# Tuning a minibinder against pyridoxamine 5-phosphate oxidase

The starting design is a 65-residue minibinder that lays its second strand alongside a strand of its target, pyridoxamine 5-phosphate oxidase. Every structure and binding effect described here is computed, not measured.

Target sequence: MASWQEFERQAPALAEVARRLMEGCRGRVLATLRKDGSPRVSGIETIWRDGELWTGSMPRAVKAFDLRRDPRMAIHVASAEPDVEEPSAWEGDVKLAGRAVEVTDPEVLEPFQLPGSDSHLFRIELAKVVWTRIEGDEMGHGRLA

Starting design: MIRPYEYKIKTPKGFIVFLIIAEDGVDPDATAEEYKEYLKTSPKGKEILAKLKATNLDMEGKNIS

Co-folded model of the target and the binder:
Amino acid sequence: MASWQEFERQAPALAEVARRLMEGCRGRVLATLRKDGSPRVSGIETIWRDGELWTGSMPRAVKAFDLRRDPRMAIHVASAEPDVEEPSAWEGDVKLAGRAVEVTDPEVLEPFQLPGSDSHLFRIELAKVVWTRIEGDEMGHGRLA
Amino acid sequence: MIRPYEYKIKTPKGFIVFLIIAEDGVDPDATAEEYKEYLKTSPKGKEILAKLKATNLDMEGKNIS
């Protein structure tokens, strides 16, 4: 598993896009596993702090109990639909997969100032990140003409 | 260890690019094929392929670290 900081070091442009899309109030979906292994989707709140990616949740949120039982997760960062007239202007689509590992140490939690005394905090660890985008064909139009 | 891979589909109007950053246990070829299949089967994906005039979806990939 890679930390956000390690991911950012390996792919700084992708890390910038992923952060921008997640911060831009676009739809962000977290997938977790129910007790019976079936999927659950929920909205996600993200926090960048000390070079790491974190997610918090309200006390007793069902996704928090999913993650305590099985920390495997995926995140889809929804973006605007591509403009079919200018597909390369589309910022792309980002999907992340890995683990969300709960942190319970009060000294780690205190700086986050989470609402409620029993809010949950998870550090995100990454197994893979996929950025789908469309590049212009630098050779296809201008050069051949 | 986490490693970058880039997969490209050349089309008459440009390239479809999957940039995949994956740890050693993840199969980047399988991941890229999953995303290509999404393009072929979803309404948005089909519209993009039509706009790019994509008829050959052969994909080239490489480790780019």

Binder residues F15, V17, L19, I21 and E23 form backbone hydrogen bonds with the target strand spanning A127 to E135. The binder's first strand reaches the target's N-terminal helix, its first helix lies over target K95 and V130, and its second helix meets target P82, V84 and P87. Below, residues belong to the binder unless marked as the target's.

## I20->R

I20, on the pairing strand, rests against target V130. If built, would this variant be expected to outbind the starting design?

Result: Probably not; it is predicted to fall far short, and the start remains the current lead. No reliable bound structure emerges, probably because a long, charged side chain suits this nonpolar contact poorly.

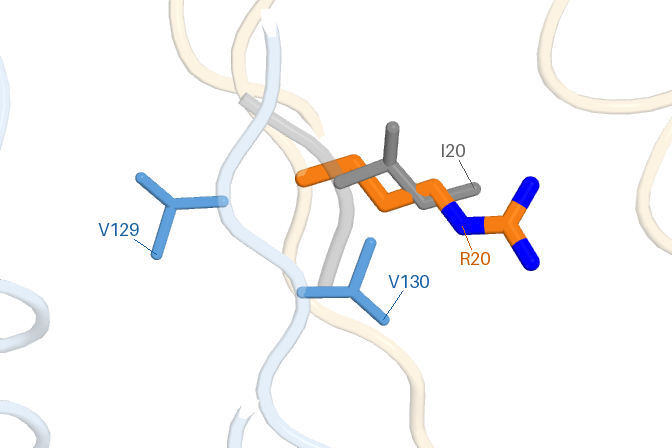
I20->R near target V129 and V130, with the old side chain gray, the new one orange and target residues blue. The close-ups each come from a single predicted structure, whose polar contacts are dashed; the discussion ignores those that don't recur across predictions.

## V17->N + V26->Y + E34->D

V17 lies against target R133 and E135. Loop residue V26 and helix residue E34 both graze target K128. Claim: this variant is a better predicted binder than the current lead. Agree or disagree?

Result: Disagree; predicted binding is far worse, with no dependable placement on the target. Asparagine favors strands less than valine does, but none of the mutations can be blamed alone.

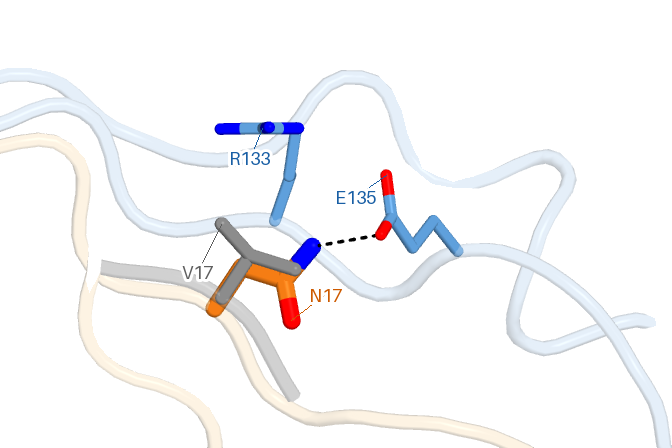
V17->N near target R133 and E135.

## Y35->E

Y35, in the first helix, leans on target K95 and V130. Compared with the current lead, does this version have improved predicted binding?

Result: Yes, predicted binding improves greatly, and this becomes the current lead. E35 keeps both contacts and adds a salt bridge to target K95, the likely source of the gain. Elsewhere, T31 meets target K128, and K44 forms a salt bridge with target D93.

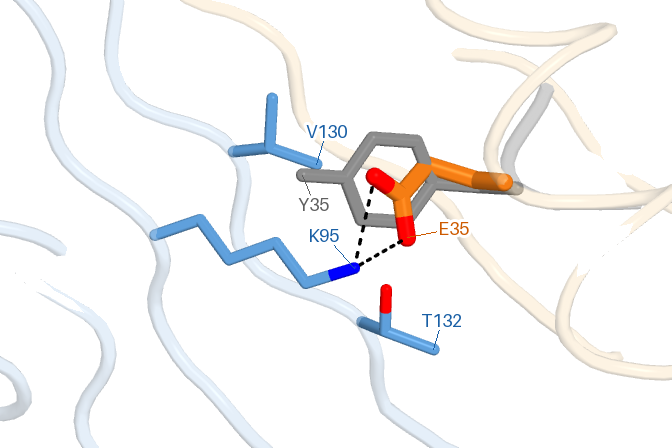
Y35->E near target K95, V130 and T132.

## I21->A

I21 pairs with the backbone of target V129, while its side chain presses against target helix residues F7, A11 and L14. Assuming this variant were built, would it beat the current lead?

Result: Most likely, yes, by a large predicted margin, so A21 is carried forward. It keeps the backbone bond and, of those helix residues, touches only target F7. A smaller side chain may let the strand settle without crowding, though the contacts alone do not explain the gain.

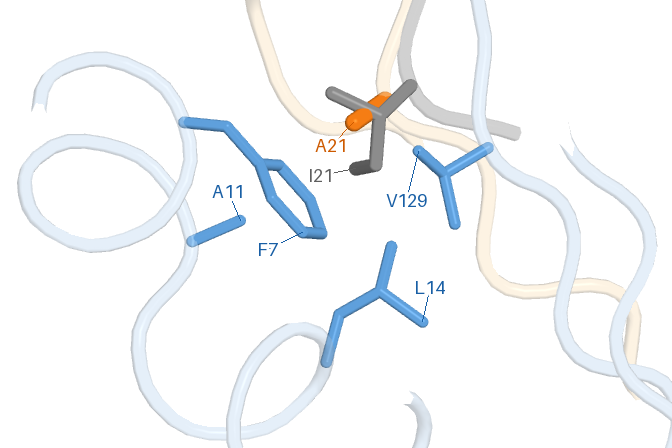
I21->A near target F7, A11, L14 and V129.

## I2->Y + V17->Q + A21->Y

I2, on the first strand, touches target A2, E6, F7 and Q10. V17 lies against target R133 and E135, and A21 against target F7. Claim: this variant should outbind the current lead. Agree or disagree?

Result: Disagree; computed binding is far worse, and no convincing complex forms. Tyrosine at position 21 would plausibly crowd a site where alanine beats isoleucine, although the other mutations may contribute.

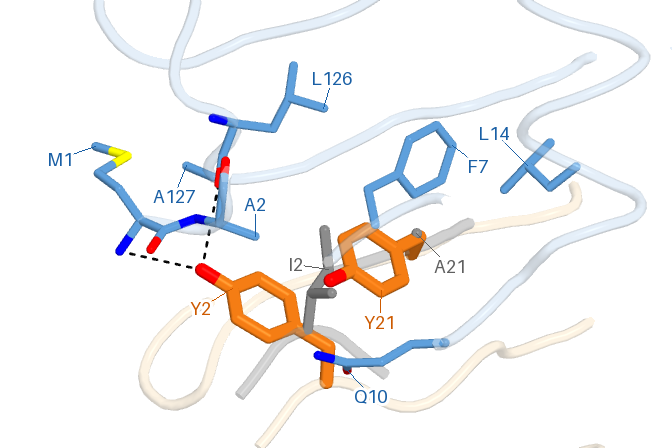
A21->Y and I2->Y near target A2, F7, Q10 and L14.

## P4->E + L19->N + E47->K

P4 skims target Q10 and A11, and L19 rests on target L14 and W131. E47, in the second helix, sits near the like charge of target E81. Does predicted binding improve over the current lead?

Result: Yes, modelled binding improves, and all three mutations are kept. E4 touches target A11. N19 leaves target L14, stays on target W131 and hydrogen-bonds to target R133. K47 forms a salt bridge with target E81. Turning repulsion into attraction is a plausible benefit, but the credit cannot be divided.

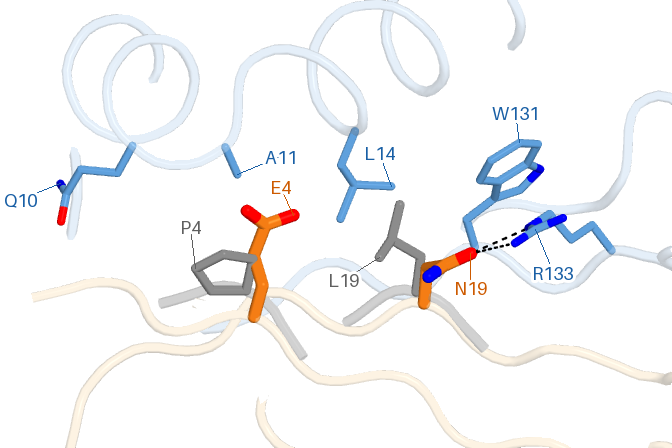
L19->N and P4->E near target Q10, A11, L14, W131 and R133.

## I2->L

I2 now touches target A2 and Q10, with a backbone hydrogen bond to the latter. If made, would the leucine variant outbind the current lead?

Result: Probably not; they are predicted to be even, so I2 stays. Leucine keeps the hydrogen bond and trades packing against target Q10 for target F7, apparently a fair exchange.

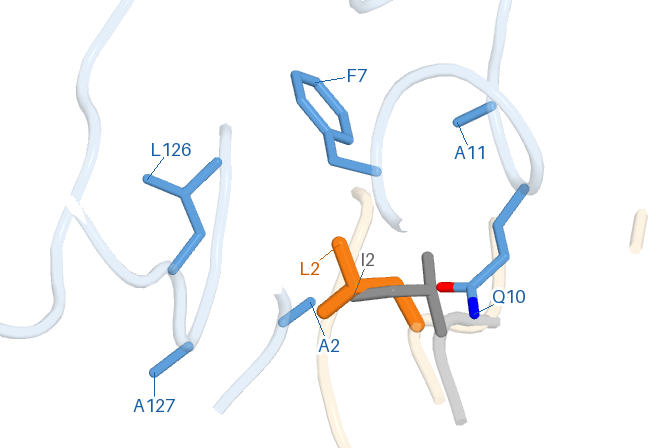
I2->L near target A2, F7 and Q10.

## E35->R

E35 rests on target V130 and forms a salt bridge with target K95. Claim: arginine here makes a better predicted binder than the current lead. Agree or disagree?

Result: Disagree; it is expected to bind far worse, and E35 stays. No trustworthy bound structure is found. Repulsion from target K95 would fit the pattern here, with the acid favored over both tyrosine and arginine.

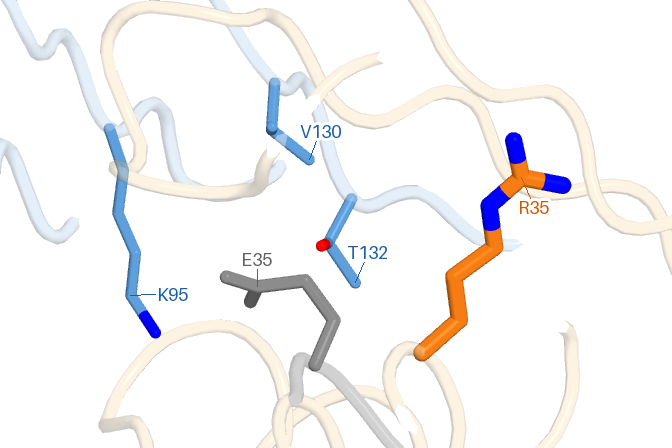
E35->R laid onto the earlier design's pose, near target K95, V130 and T132.

## Y38->N + I48->V

Y38, in the first helix, brushes target H76 and K95. I48, in the second, nestles among target P82, W90 and I134. Is predicted binding better than the current lead's?

Result: No, it is predicted to be on a par, and neither mutation is kept. N38 remains peripheral, while V48 loses target W90. Its remaining contacts with target P82 and I134 may suffice.

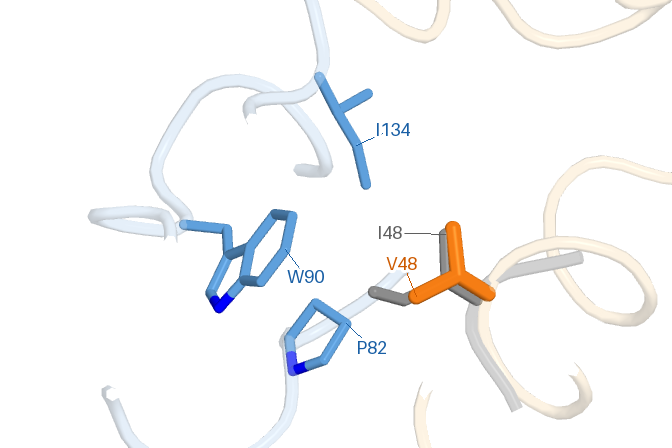
I48->V near target P82, W90 and I134.

## Y38->S + K51->I

Y38 only skirts target H76 and K95, and K51, in the second helix, touches target V84. Assuming this variant were built, would it beat the current lead?

Result: Most likely, yes; predicted binding is better, and it becomes the current lead. S38 grazes target K95, while I51 spreads across target P82, V84 and P87. Isoleucine plausibly suits this nonpolar patch better than lysine, though neither mutation is tested alone.

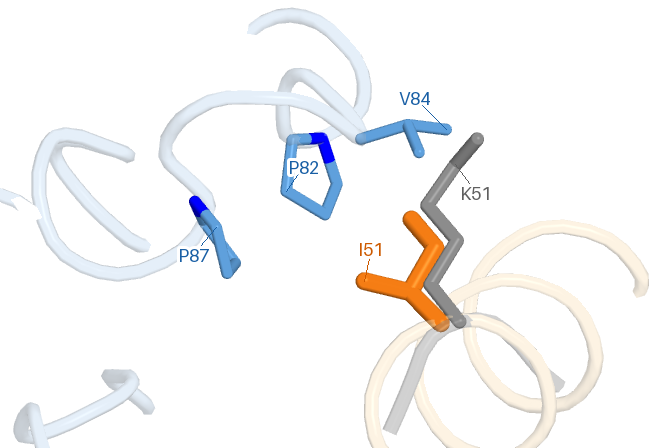
K51->I near target P82, V84 and P87.

## E23->D + E34->F + I51->L

E23 touches target M1, A2 and A127, E34 lightly meets target K128, and I51 covers target P82, V84 and P87. Claim: this variant should bind better than the current lead. Agree or disagree?

Result: Disagree; computed binding is about equal, so the lead stands. D23 hydrogen-bonds to the backbone of target M1, F34 brushes target K95, and L51 loses target P82. Small gains and losses may cancel.

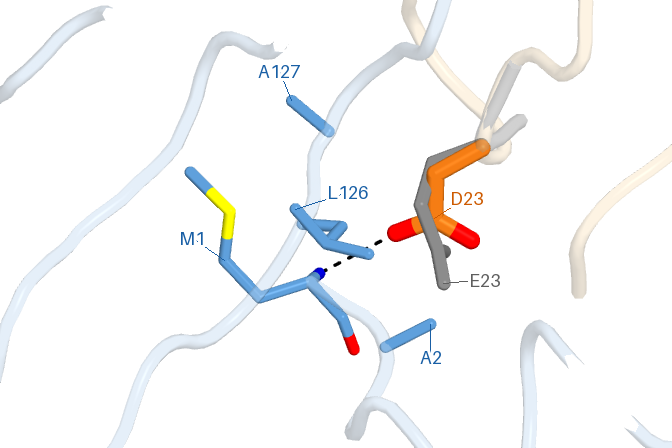
E23->D near target M1, A2, L126 and A127.

## K8->M

K8, on the first strand, forms a salt bridge with target E135. Does methionine improve predicted binding over the current lead?

Result: No, modelled binding is level, and K8 stays. M8 makes no lasting target contact, which suggests the bridge contributes little, as is common where water competes for the charges.

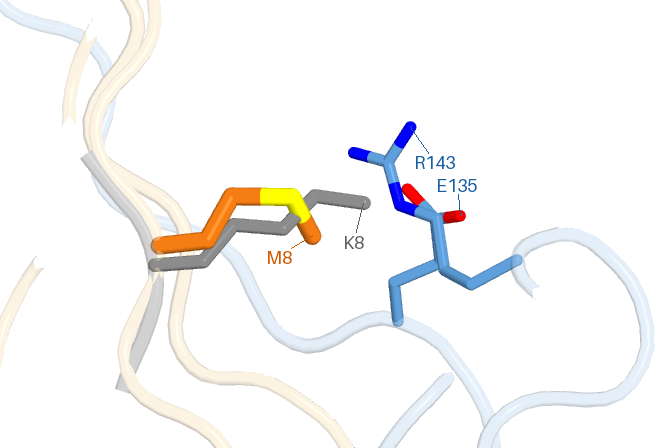
K8->M near target E135 and R143.

## E4->P + E23->R

E4 touches target A11, while E23 pairs with target A127 and touches target M1 and A2. If built, would this variant outbind the current lead?

Result: Probably not; the prediction is a tie, and the lead is unchanged. P4 still meets target A11, and R23 loses target A2 but keeps the backbone pairing. That pairing seems to matter more than charge at position 23.

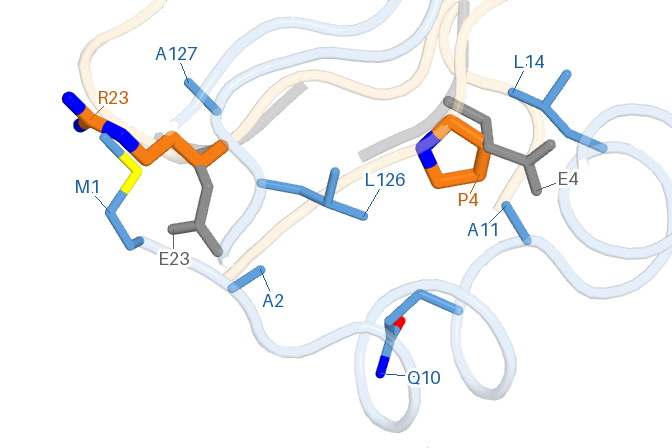
E23->R and E4->P near target M1, A2, A11 and A127.

## E4->D

E4 sits on the first strand, against target A11. Claim: the shorter acid gives a better predicted binder than the current lead. Agree or disagree?

Result: Disagree; predicted binding is about the same, so E4 stays. D4 also touches target A11, a contact that appears indifferent to the acid's length.

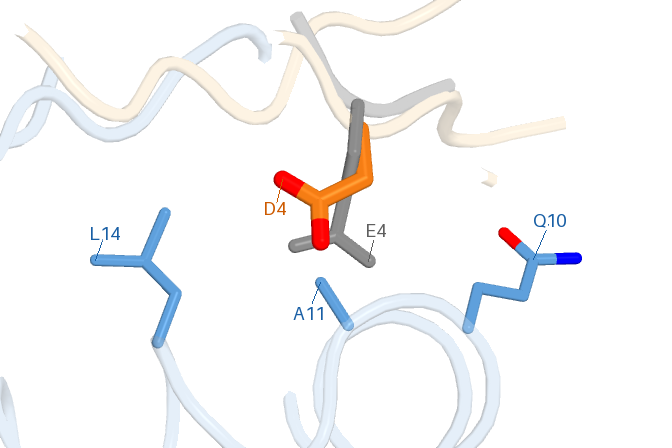
E4->D near target Q10, A11 and L14.

## E4->D + N19->Q

E4 meets target A11, and N19 rests on target W131 while hydrogen-bonding to target R133. Compared with the current lead, is predicted binding improved?

Result: No, computed binding is comparable, and the lead holds. D4 stays against target A11. Q19 loses the packing against target W131 but keeps its backbone pairing and the bond to target R133, so either amide seems adequate.

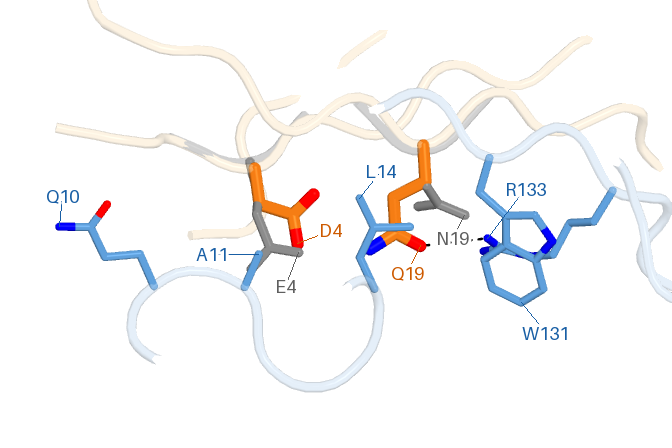
N19->Q and E4->D near target A11, L14, W131 and R133.

## V17->W

V17 lies against target R133 and pairs with its backbone. Assuming this variant were built, would it beat the current lead?

Result: Probably not; they are expected to be even, and V17 stays. W17 keeps those contacts and hydrogen-bonds to target E135, while K13 pairs with target D137. However, K8 loses its salt bridge, I48 leaves target I134, and L52 leaves target P87, perhaps offsetting the gains.

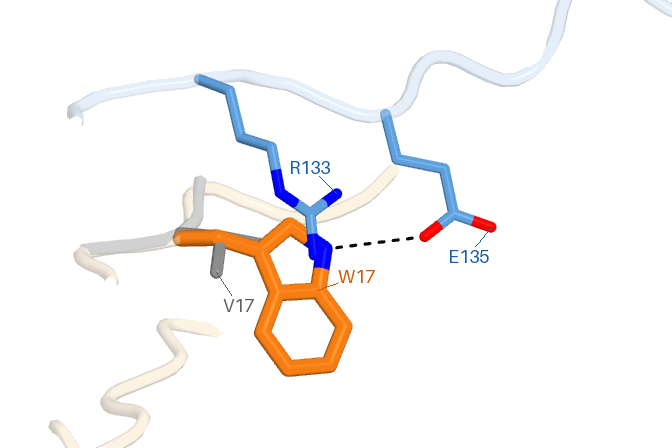
V17->W near target R133 and E135.

## What does this target want from a binder?

The best design overall carries P4->E + L19->N + I21->A + Y35->E + Y38->S + E47->K + K51->I. It is predicted to bind far better than the start, with a confidently modelled interface.

Final design: MIREYEYKIKTPKGFIVFNIAAEDGVDPDATAEEEKESLKTSPKGKKILAILKATNLDMEGKNIS

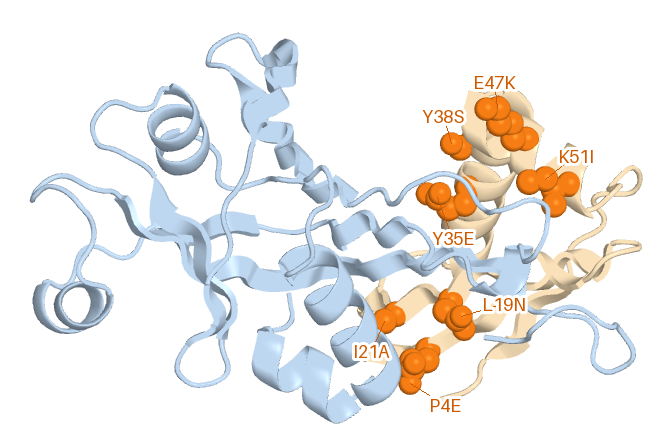
The final complex, with the target pale blue, the binder pale orange and side chains that differ from the start as orange spheres.

The predictions favor a strand whose positions 15, 17, 19, 21 and 23 pair with the target's backbone. Along it, they favor a nonpolar residue at 20 against target V130 and a small one at 21 beside target F7. An amide at 19 can reach target R133.

On the helices, they favor complementary charges: most clearly an acid at 35 facing target K95, and possibly lysine at 47 facing target E81. Nonpolar side chains at 48, 51 and 52 cover the patch around target P82, V84, P87 and I134. Positions 4, 8 and 23 appear tolerant.

The predictions argue against arginine at 20 or 35 and against bulk at 21. Amides at 17 remain suspect, though they appear only alongside other mutations.